Editing a minibinder against ZraR

The binder covered a surface of the bacterial transcriptional regulator ZraR made of two helices, a short strand and the loops joining them. Hydrophobic side chains occupied much of the middle, with charged and polar ones around the rim.

Target sequence: MRFEGWRLLVIEDDPDGREVLIRIFRHYNIWVNVVKTAEEALEALRQDAYTAIVIDLALPGMDGWTFLSRLRAMHVLTPCFAITAYHSSDVAVKAIRSGFIGYMPKPIEAGAFVRELERVLAPT

Starting binder, 67 residues in three helices: STAELRLELRHVQRNIDYMKRMLELVRSADPARRGLYAGVDFPEIIRKLEKLKAEFEAELARREAAQ

Here is the predicted structure of the unmutated complex.
């Protein structure tokens, strides 16, 4: 009920990172599709609609920066959050300027992370 | 557009608030939990994001003055 209708797409290549995110979303009863690559995420977006996307910036192959640029070129406006273990303050500014709606350093703190998603996805 | 810029302002403000909350959580945490974030300079991230917010506000003011 609290998160009714949420459909998140999460891109994380690291198995431990995926497990952490799955546990967070399971705890809150949030529906999530977790994929390993940006290419898999693009395919998932062809098949279904999502309420938000969470992507690790430092992916092998197509990285999170290139992924966002590709989505916008396809006119996909789904809100995109950036996560990373790469903690430079310049990365935070770059993420916002690139069109990510938020940047969150790893490790993810579950309560703060879900609250941030709520602030974006809740009706205003 | 001006509408897009107002949206960007909301996004950067939300992210500033998130970082401030994280900073609070980290400062109040025990030493082991605090250590998990040792490489994250939350105050510097906040400062840079507040500067970005000010840039967006200045640009919005310029656009509204030109109308």

Every structure and binding outcome here came from computational prediction, with nothing measured. Each trial edited the binder and was compared with the working design, the best one up to that point.

Trial 1. With p.His11Ala and p.Leu36Arg, predicted binding went up. In the binder's first helix, Ala11 still packed against target Ile101, as histidine had. In its second, Arg36 only grazed target Pro107, like the leucine before it. A small nonpolar side chain may have fitted better beside the isoleucine, but the contacts did not show which edit helped. Both were carried forward.

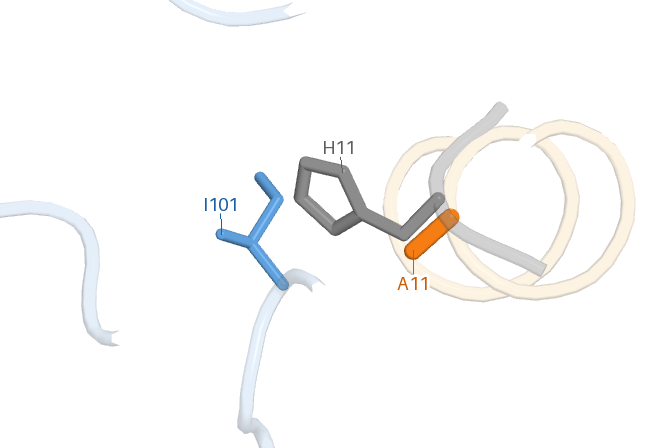
The p.His11Ala edit beside Ile101, with the old side chain gray, the new one orange and the target blue. Each close-up shows one of several predicted models, with close polar atoms joined by dashes; only those that persist from model to model count as bonds in the text.

Trial 2. The p.Leu25Tyr and p.Leu52Lys variant had far lower predicted affinity, and no reliable bound arrangement emerged. Leu25 had rested on target Glu109, while Leu52, in the third helix, had covered target Val93, Ile96 and Arg97. Lysine would put a positive charge against two hydrophobic residues and an arginine, a plausible cause, though the bulky tyrosine could have contributed. The working design stayed.

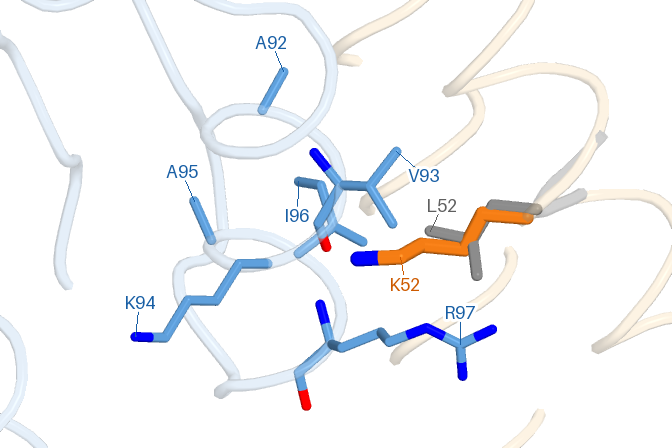
The p.Leu52Lys edit near target Val93, Ile96 and Arg97, with the variant laid onto the earlier pose.

Trial 3. For p.Arg10Phe with p.Arg63Ala, computed affinity improved. Arg10 had made no stable contact, whereas Phe10 packed against target Ile101 and Val120. Binder Leu7 also gained target Ile101, and binder Ala11 gained target Ile96. Position 63 stayed clear of the target, so the aromatic ring covering two hydrophobic side chains was the likelier source of the gain. This became the working design.

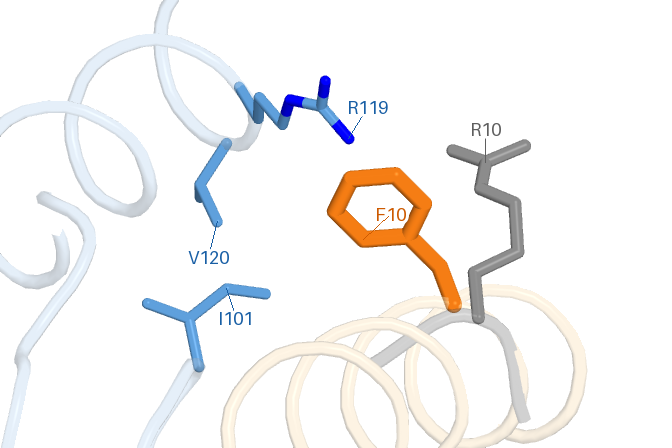
The p.Arg10Phe edit with target Ile101, Arg119 and Val120.

Trial 4. Combining p.Glu44Asp and p.Lys48Glu moved predicted binding in neither direction. Glu48 still packed on target Ser89, but lost lysine's hydrogen bond to it and the salt bridge to target Asp90. Asp44 hydrogen-bonded to Ser89, which Glu44 had only brushed. Either the new bond compensated or the lysine's interactions were worth little. Neither edit was kept.

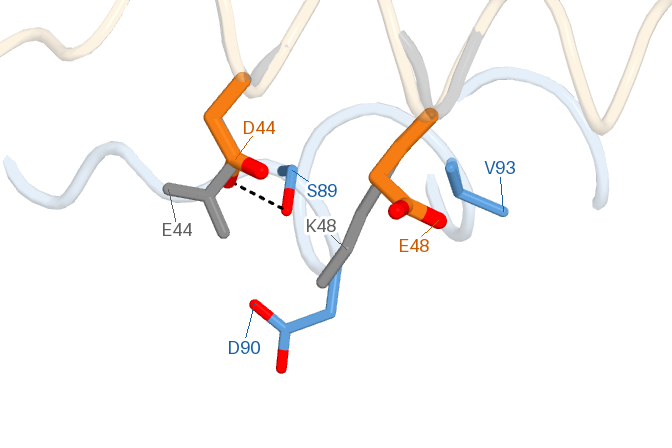
The p.Lys48Glu and p.Glu44Asp edits near target Ser89, Asp90 and Val93.

Trial 5. The p.Phe56Leu and p.Ala58Glu variant had similar modelled affinity and was set aside. Leu56 gave up the phenylalanine's packing on target Ile96 and just reached target Arg97, while position 58 made no lasting contact either way. Binder Val12 also left Ile96, and binder Glu8 replaced Glu55 as Arg97's salt-bridge partner. This end of the interface seemed able to rearrange cheaply.

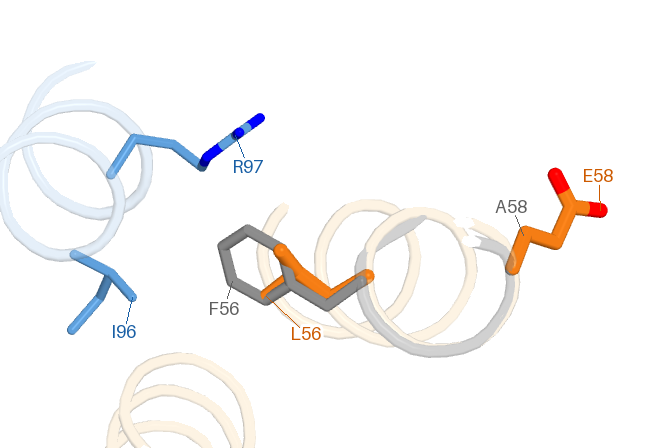
The p.Phe56Leu and p.Ala58Glu edits, with target Ile96 and Arg97.

Trial 6. For p.Phe10Leu with p.Asn15Asp, predicted affinity declined sharply, and the complex could not be modelled with confidence. Asn15 had packed on target Ile96 and Tyr103 and hydrogen-bonded to the Tyr103 backbone. Aspartate has nearly the same shape, but carries a charge and lacks the amide's hydrogen-bond donor. Leucine might also have covered target Ile101 and Val120 less fully than Phe10. Either could have mattered, and both were dropped.

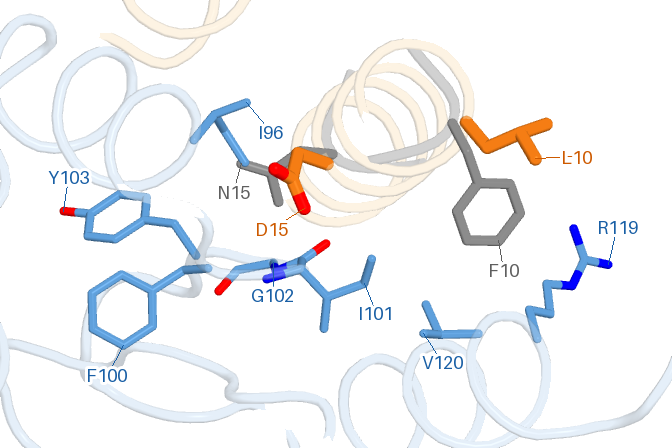
The p.Asn15Asp and p.Phe10Leu edits near target Ile96, Ile101, Tyr103 and Val120, with the variant laid onto the earlier pose.

Trial 7. With p.Phe10Lys and p.Phe42Leu, predicted binding went down. Lys10 left target Ile101 and Val120 and merely skimmed target Thr124, and the contacts that binder Leu7 and Ala11 had gained in trial 3 disappeared. Leu42 lost only a faint touch on target Pro105. Swapping the hydrophobic ring at position 10 for a charge therefore looked the larger cost. The pair was discarded.

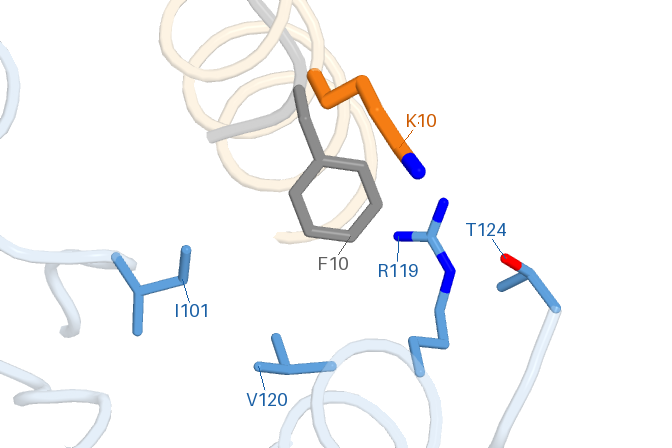
The p.Phe10Lys edit with target Ile101, Val120 and Thr124.

Trial 8. The p.Tyr18Asn and p.Arg21Glu variant had much lower computed affinity and was not adopted. Tyr18 had lain across target Met104, Ala112 and Glu116, but the small, polar Asn18 reached only Glu116. Glu21 traded arginine's like-charge contact with target Arg115 for a salt bridge to target Arg119. That trade looked favorable, which pointed to the missing ring as the problem.

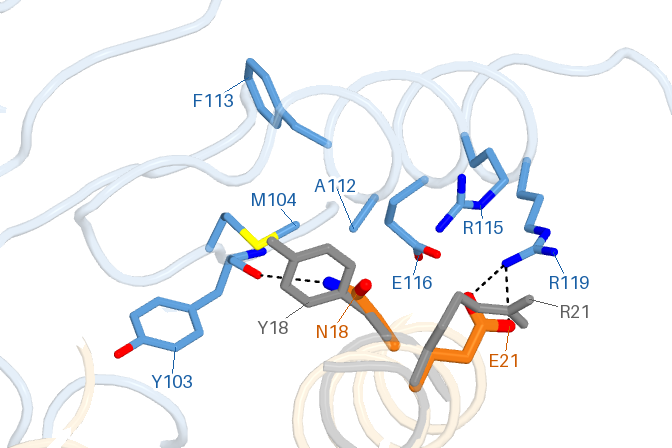
The p.Tyr18Asn and p.Arg21Glu edits near target Met104, Ala112, Arg115, Glu116 and Arg119.

Trial 9. For p.Arg21Asp with p.Arg36Ile, predicted affinity held steady, so the working design stood. Asp21 left target Arg115 and paired with target Arg119, while Ile36 packed on target Pro107 as arginine had. An acid at position 21 thus seemed tolerable, strengthening the case against Asn18 in trial 8. The better charge pairing brought no evident gain, perhaps because water screens charges at the rim.

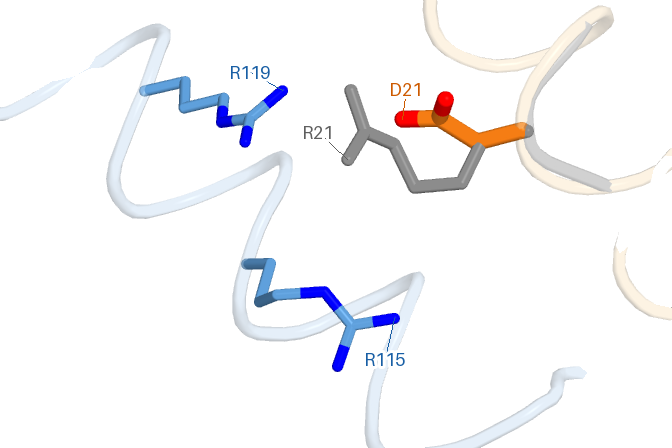
The p.Arg21Asp edit with target Arg115 and Arg119.

Trial 10. Together, p.Lys48Tyr and p.Glu55Asp sent predicted binding steeply downward, leaving no trustworthy model of the complex. Lys48 had formed a salt bridge with target Asp90, and Glu55 with target Arg97. Each bridge had been lost before without harm, so tyrosine's bulk or the disruption of both at once may have been responsible. The cause remained unclear, and neither edit was retained.

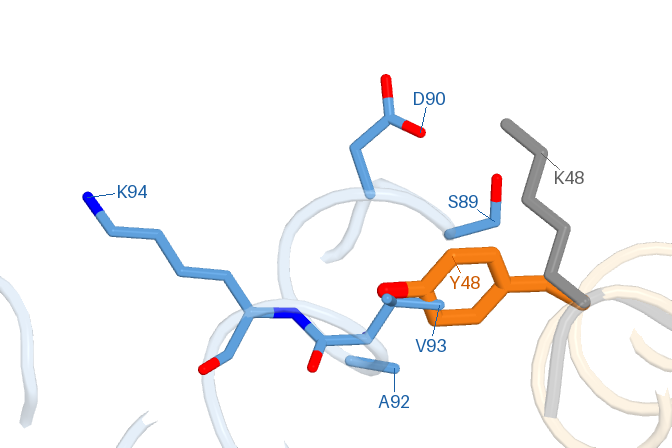
The p.Lys48Tyr edit near target Ser89, Asp90 and Val93, with the variant laid onto the earlier pose.

Trial 11. The p.Asn15Glu and p.Glu55Asn variant had far lower expected affinity and was dropped. Glu15 kept the hydrogen bond to the target Tyr103 backbone and added packing on target Gly102, while Asn55 lost the bridge to target Arg97. Binder Leu7 came off target Ile101, and binder Ala11 off target Ile96. A longer, charged residue at 15 may have been costly to bury, though the lost bridge could have shared the blame.

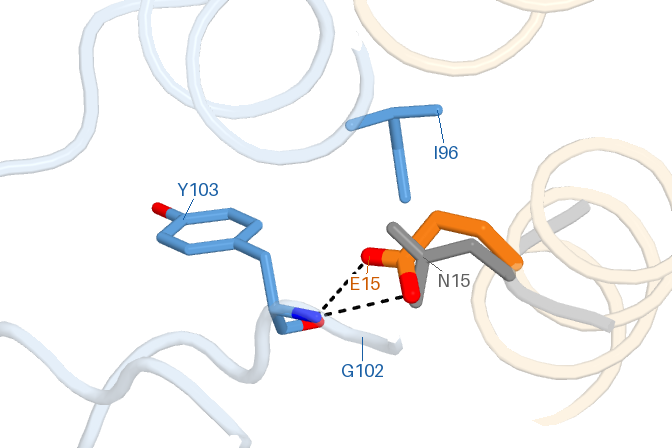
The p.Asn15Glu edit with target Ile96, Gly102 and Tyr103.

Trial 12. For p.Lys48Ser with p.Leu52Glu, computed affinity fell a long way, and no dependable binding position was found. Serine shortened the side chain facing target Ser89 and Asp90, and glutamate replaced the leucine covering target Val93 and Ile96. Both charges at position 52 had now accompanied large predicted losses, suggesting a need for hydrophobic cover even with target Arg97 nearby. The working design stayed.

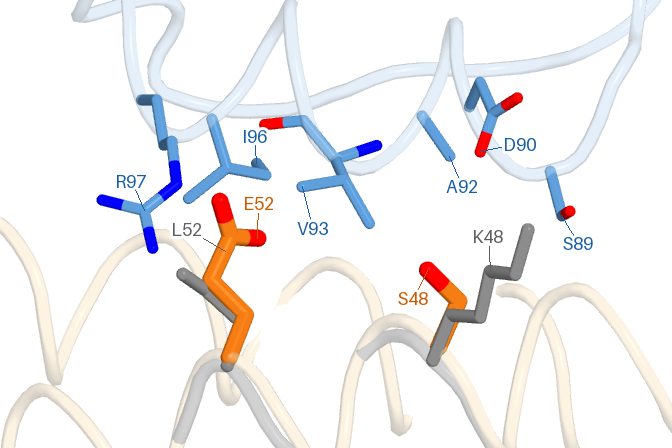
The p.Leu52Glu and p.Lys48Ser edits near target Ser89, Asp90, Val93, Ile96 and Arg97, with the variant laid onto the earlier pose.

Trial 13. With p.Phe10Ala and p.Arg14Ala, predicted binding moved downward. Ala10 no longer reached target Ile101 or Val120. Arg14 had packed on target Glu116, Arg119 and Val120 and formed a salt bridge with Glu116, whereas Ala14 touched only Arg119. Removing two large side chains probably uncovered too much surface for a new bridge between binder Asp17 and target Arg119 to offset. Both edits were discarded.

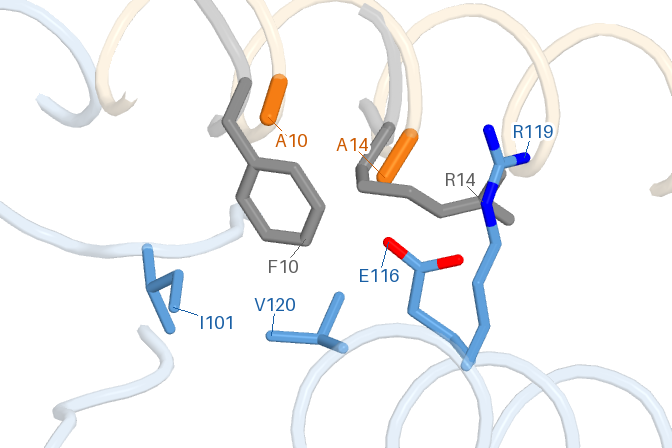
The p.Arg14Ala and p.Phe10Ala edits with target Ile101, Glu116, Arg119 and Val120.

Trial 14. The p.Asn15Gln and p.Glu44Asp variant had lower modelled affinity and was not kept. Asp44 hydrogen-bonded to target Ser89, as it had without evident harm in trial 4. Gln15 preserved the bond to the target Tyr103 backbone, yet binder Phe10 lost both target Ile101 and Val120. Glutamine's extra methylene may have displaced the first helix, which would make length important here as well as charge.

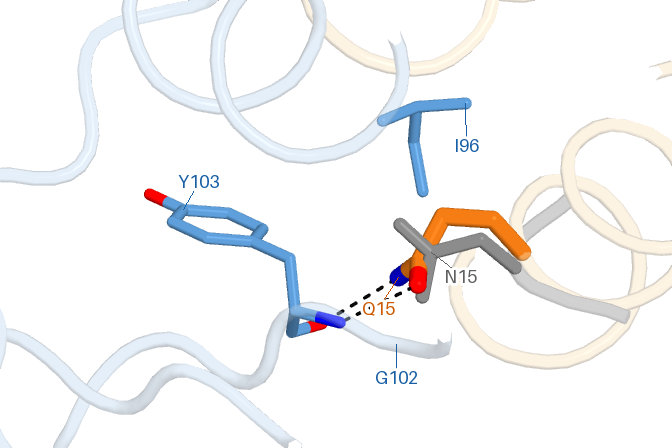
The p.Asn15Gln edit with target Ile96, Gly102 and Tyr103.

Trial 15. For p.Arg33Ala with p.Lys48Ser, predicted affinity held about level, and the working design was unchanged. Ala33 lost arginine's salt bridge to target Glu109. Ser48 lost the one to target Asp90 but still hydrogen-bonded to target Ser89. Both bridges appeared dispensable, and the tolerance of serine here made Glu52 the likelier cause of the outcome in trial 12.

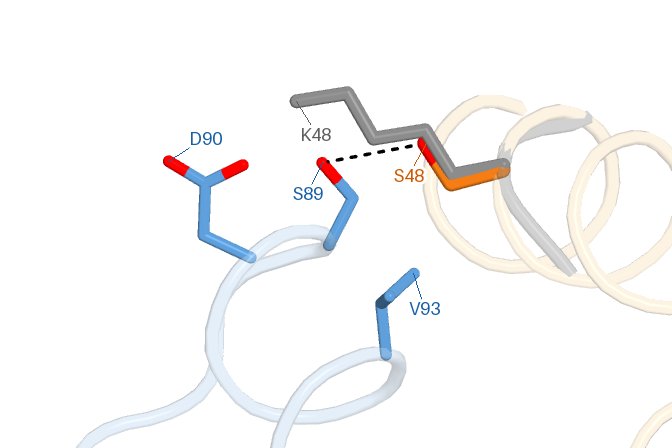
The p.Lys48Ser edit with target Ser89, Asp90 and Val93.

Trial 16. Pairing p.Arg36Lys with p.Lys48Met produced no clear shift in computed binding. Lys36 touched target Pro107 more lightly than arginine had. Met48 packed on target Ser89 with neither a hydrogen bond nor a salt bridge, again suggesting that lysine's charged tip added little. Neither edit was carried forward.

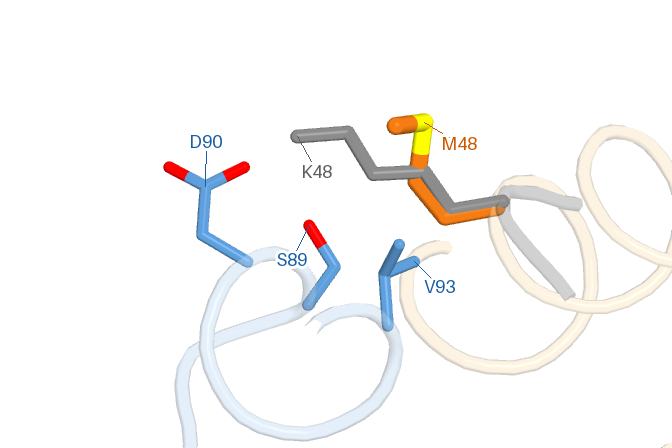
The p.Lys48Met edit beside target Ser89, Asp90 and Val93.

Trial 17. The p.Arg14His and p.Lys48Glu variant had similar predicted affinity and was set aside. His14 kept the packing on target Arg119 and Val120, shedding both the bridge to target Glu116 and the repulsion from Arg119, changes that may have cancelled. Binder Asp17 paired with that arginine. Glu48 only packed on target Ser89, this time with no help from Asp44.

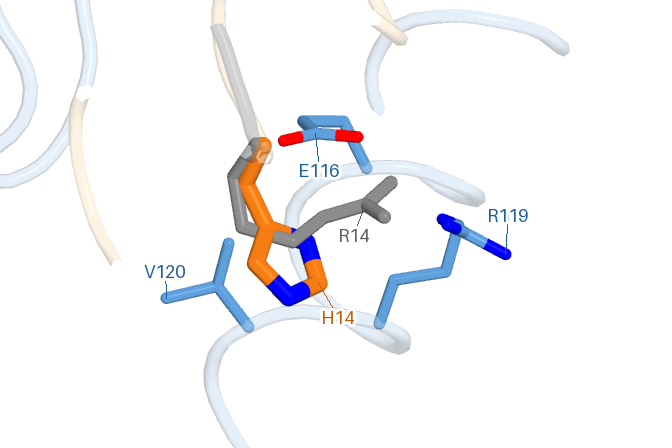
The p.Arg14His edit with target Glu116, Arg119 and Val120.

Trial 18. For p.Leu25Val with p.Ile45Phe, expected affinity held steady, so neither was adopted. Val25 packed on target Glu109, which leucine had just brushed. Ile45 had contacted only target Ser89, while Phe45 also reached target His87, Ser88, Ala92 and Tyr103. However, binder Leu49 lost Ala92 and binder Lys48 lost its hydrogen bond to Ser89. The ring seemed to gain its contacts at its neighbors' expense.

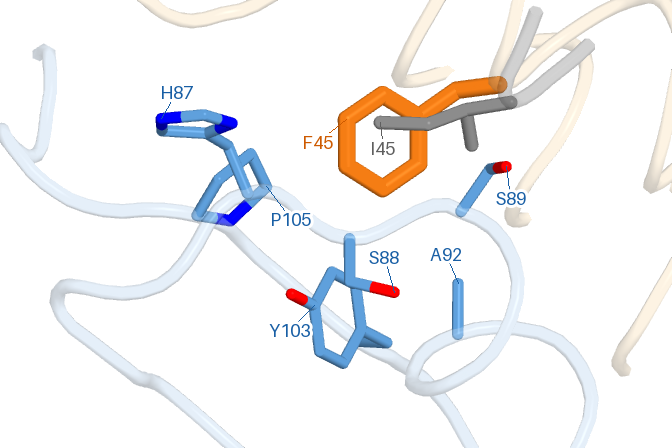
The p.Ile45Phe edit among target His87, Ser88, Ser89, Ala92 and Tyr103.

Trial 19. With p.Phe10His and p.Lys48Glu, predicted binding went down, and the pair was dropped. His10 made no stable target contact, and binder Leu7 and Ala11 again lost target Ile101 and Ile96, respectively. Glu48 kept only its packing on target Ser89. Since Glu48 had been tolerated twice, histidine was the probable cause: its smaller, polar ring apparently could not stand in for phenylalanine.

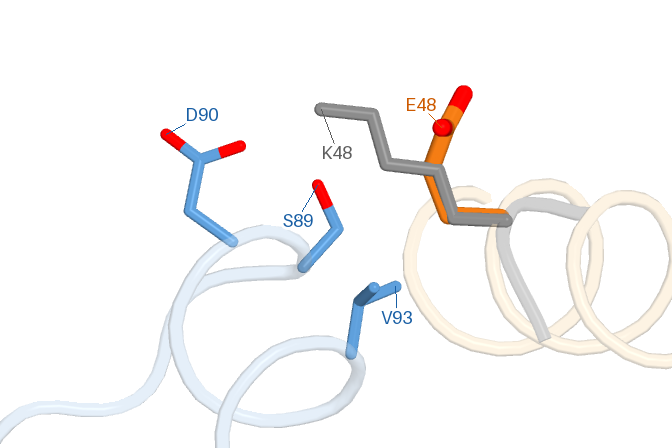
The p.Lys48Glu edit near target Ser89, Asp90 and Val93.

The best design overall came from trial 3 and carried p.Arg10Phe, p.His11Ala, p.Leu36Arg and p.Arg63Ala. Its predicted binding was far better than that of the starting binder, and its interface was modelled with confidence.

Final sequence: STAELRLELFAVQRNIDYMKRMLELVRSADPARRGRYAGVDFPEIIRKLEKLKAEFEAELARAEAAQ

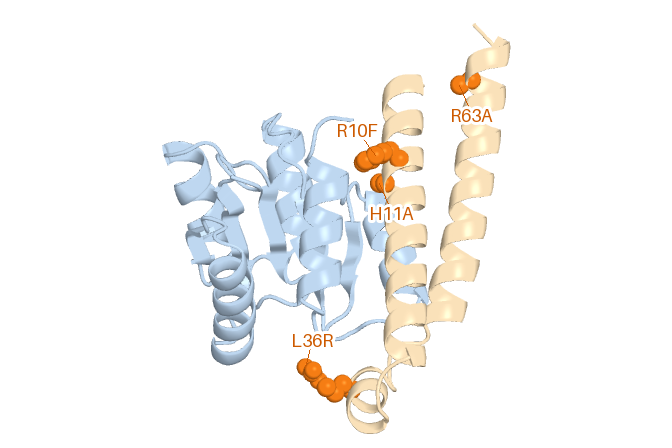
The final complex, with the target pale blue, the binder pale orange and side chains that differ from the start shown as orange spheres.

Since edits came in pairs, the preferences of single positions remained inferences. The predictions favored hydrophobic cover for the middle of this target: binder Phe10 on target Ile101 and Val120, with a small Ala11 alongside; binder Tyr18 across target Met104 and Ala112; and binder Leu52 on target Val93 and Ile96. They also favored a short, neutral Asn15 hydrogen-bonded to the target Tyr103 backbone.

The rim was more forgiving. Binder positions 21, 33, 36 and 48 accepted quite different side chains, position 14 accepted histidine, and salt bridges there counted for little in the models. The predictions argued against charge at binder positions 15 and 52, extra length at 15, and smaller or polar residues at 10 and 18. Tyrosine at 25 or 48 and shorter replacements for Glu55 also deserved caution, having appeared only in variants predicted to bind far worse.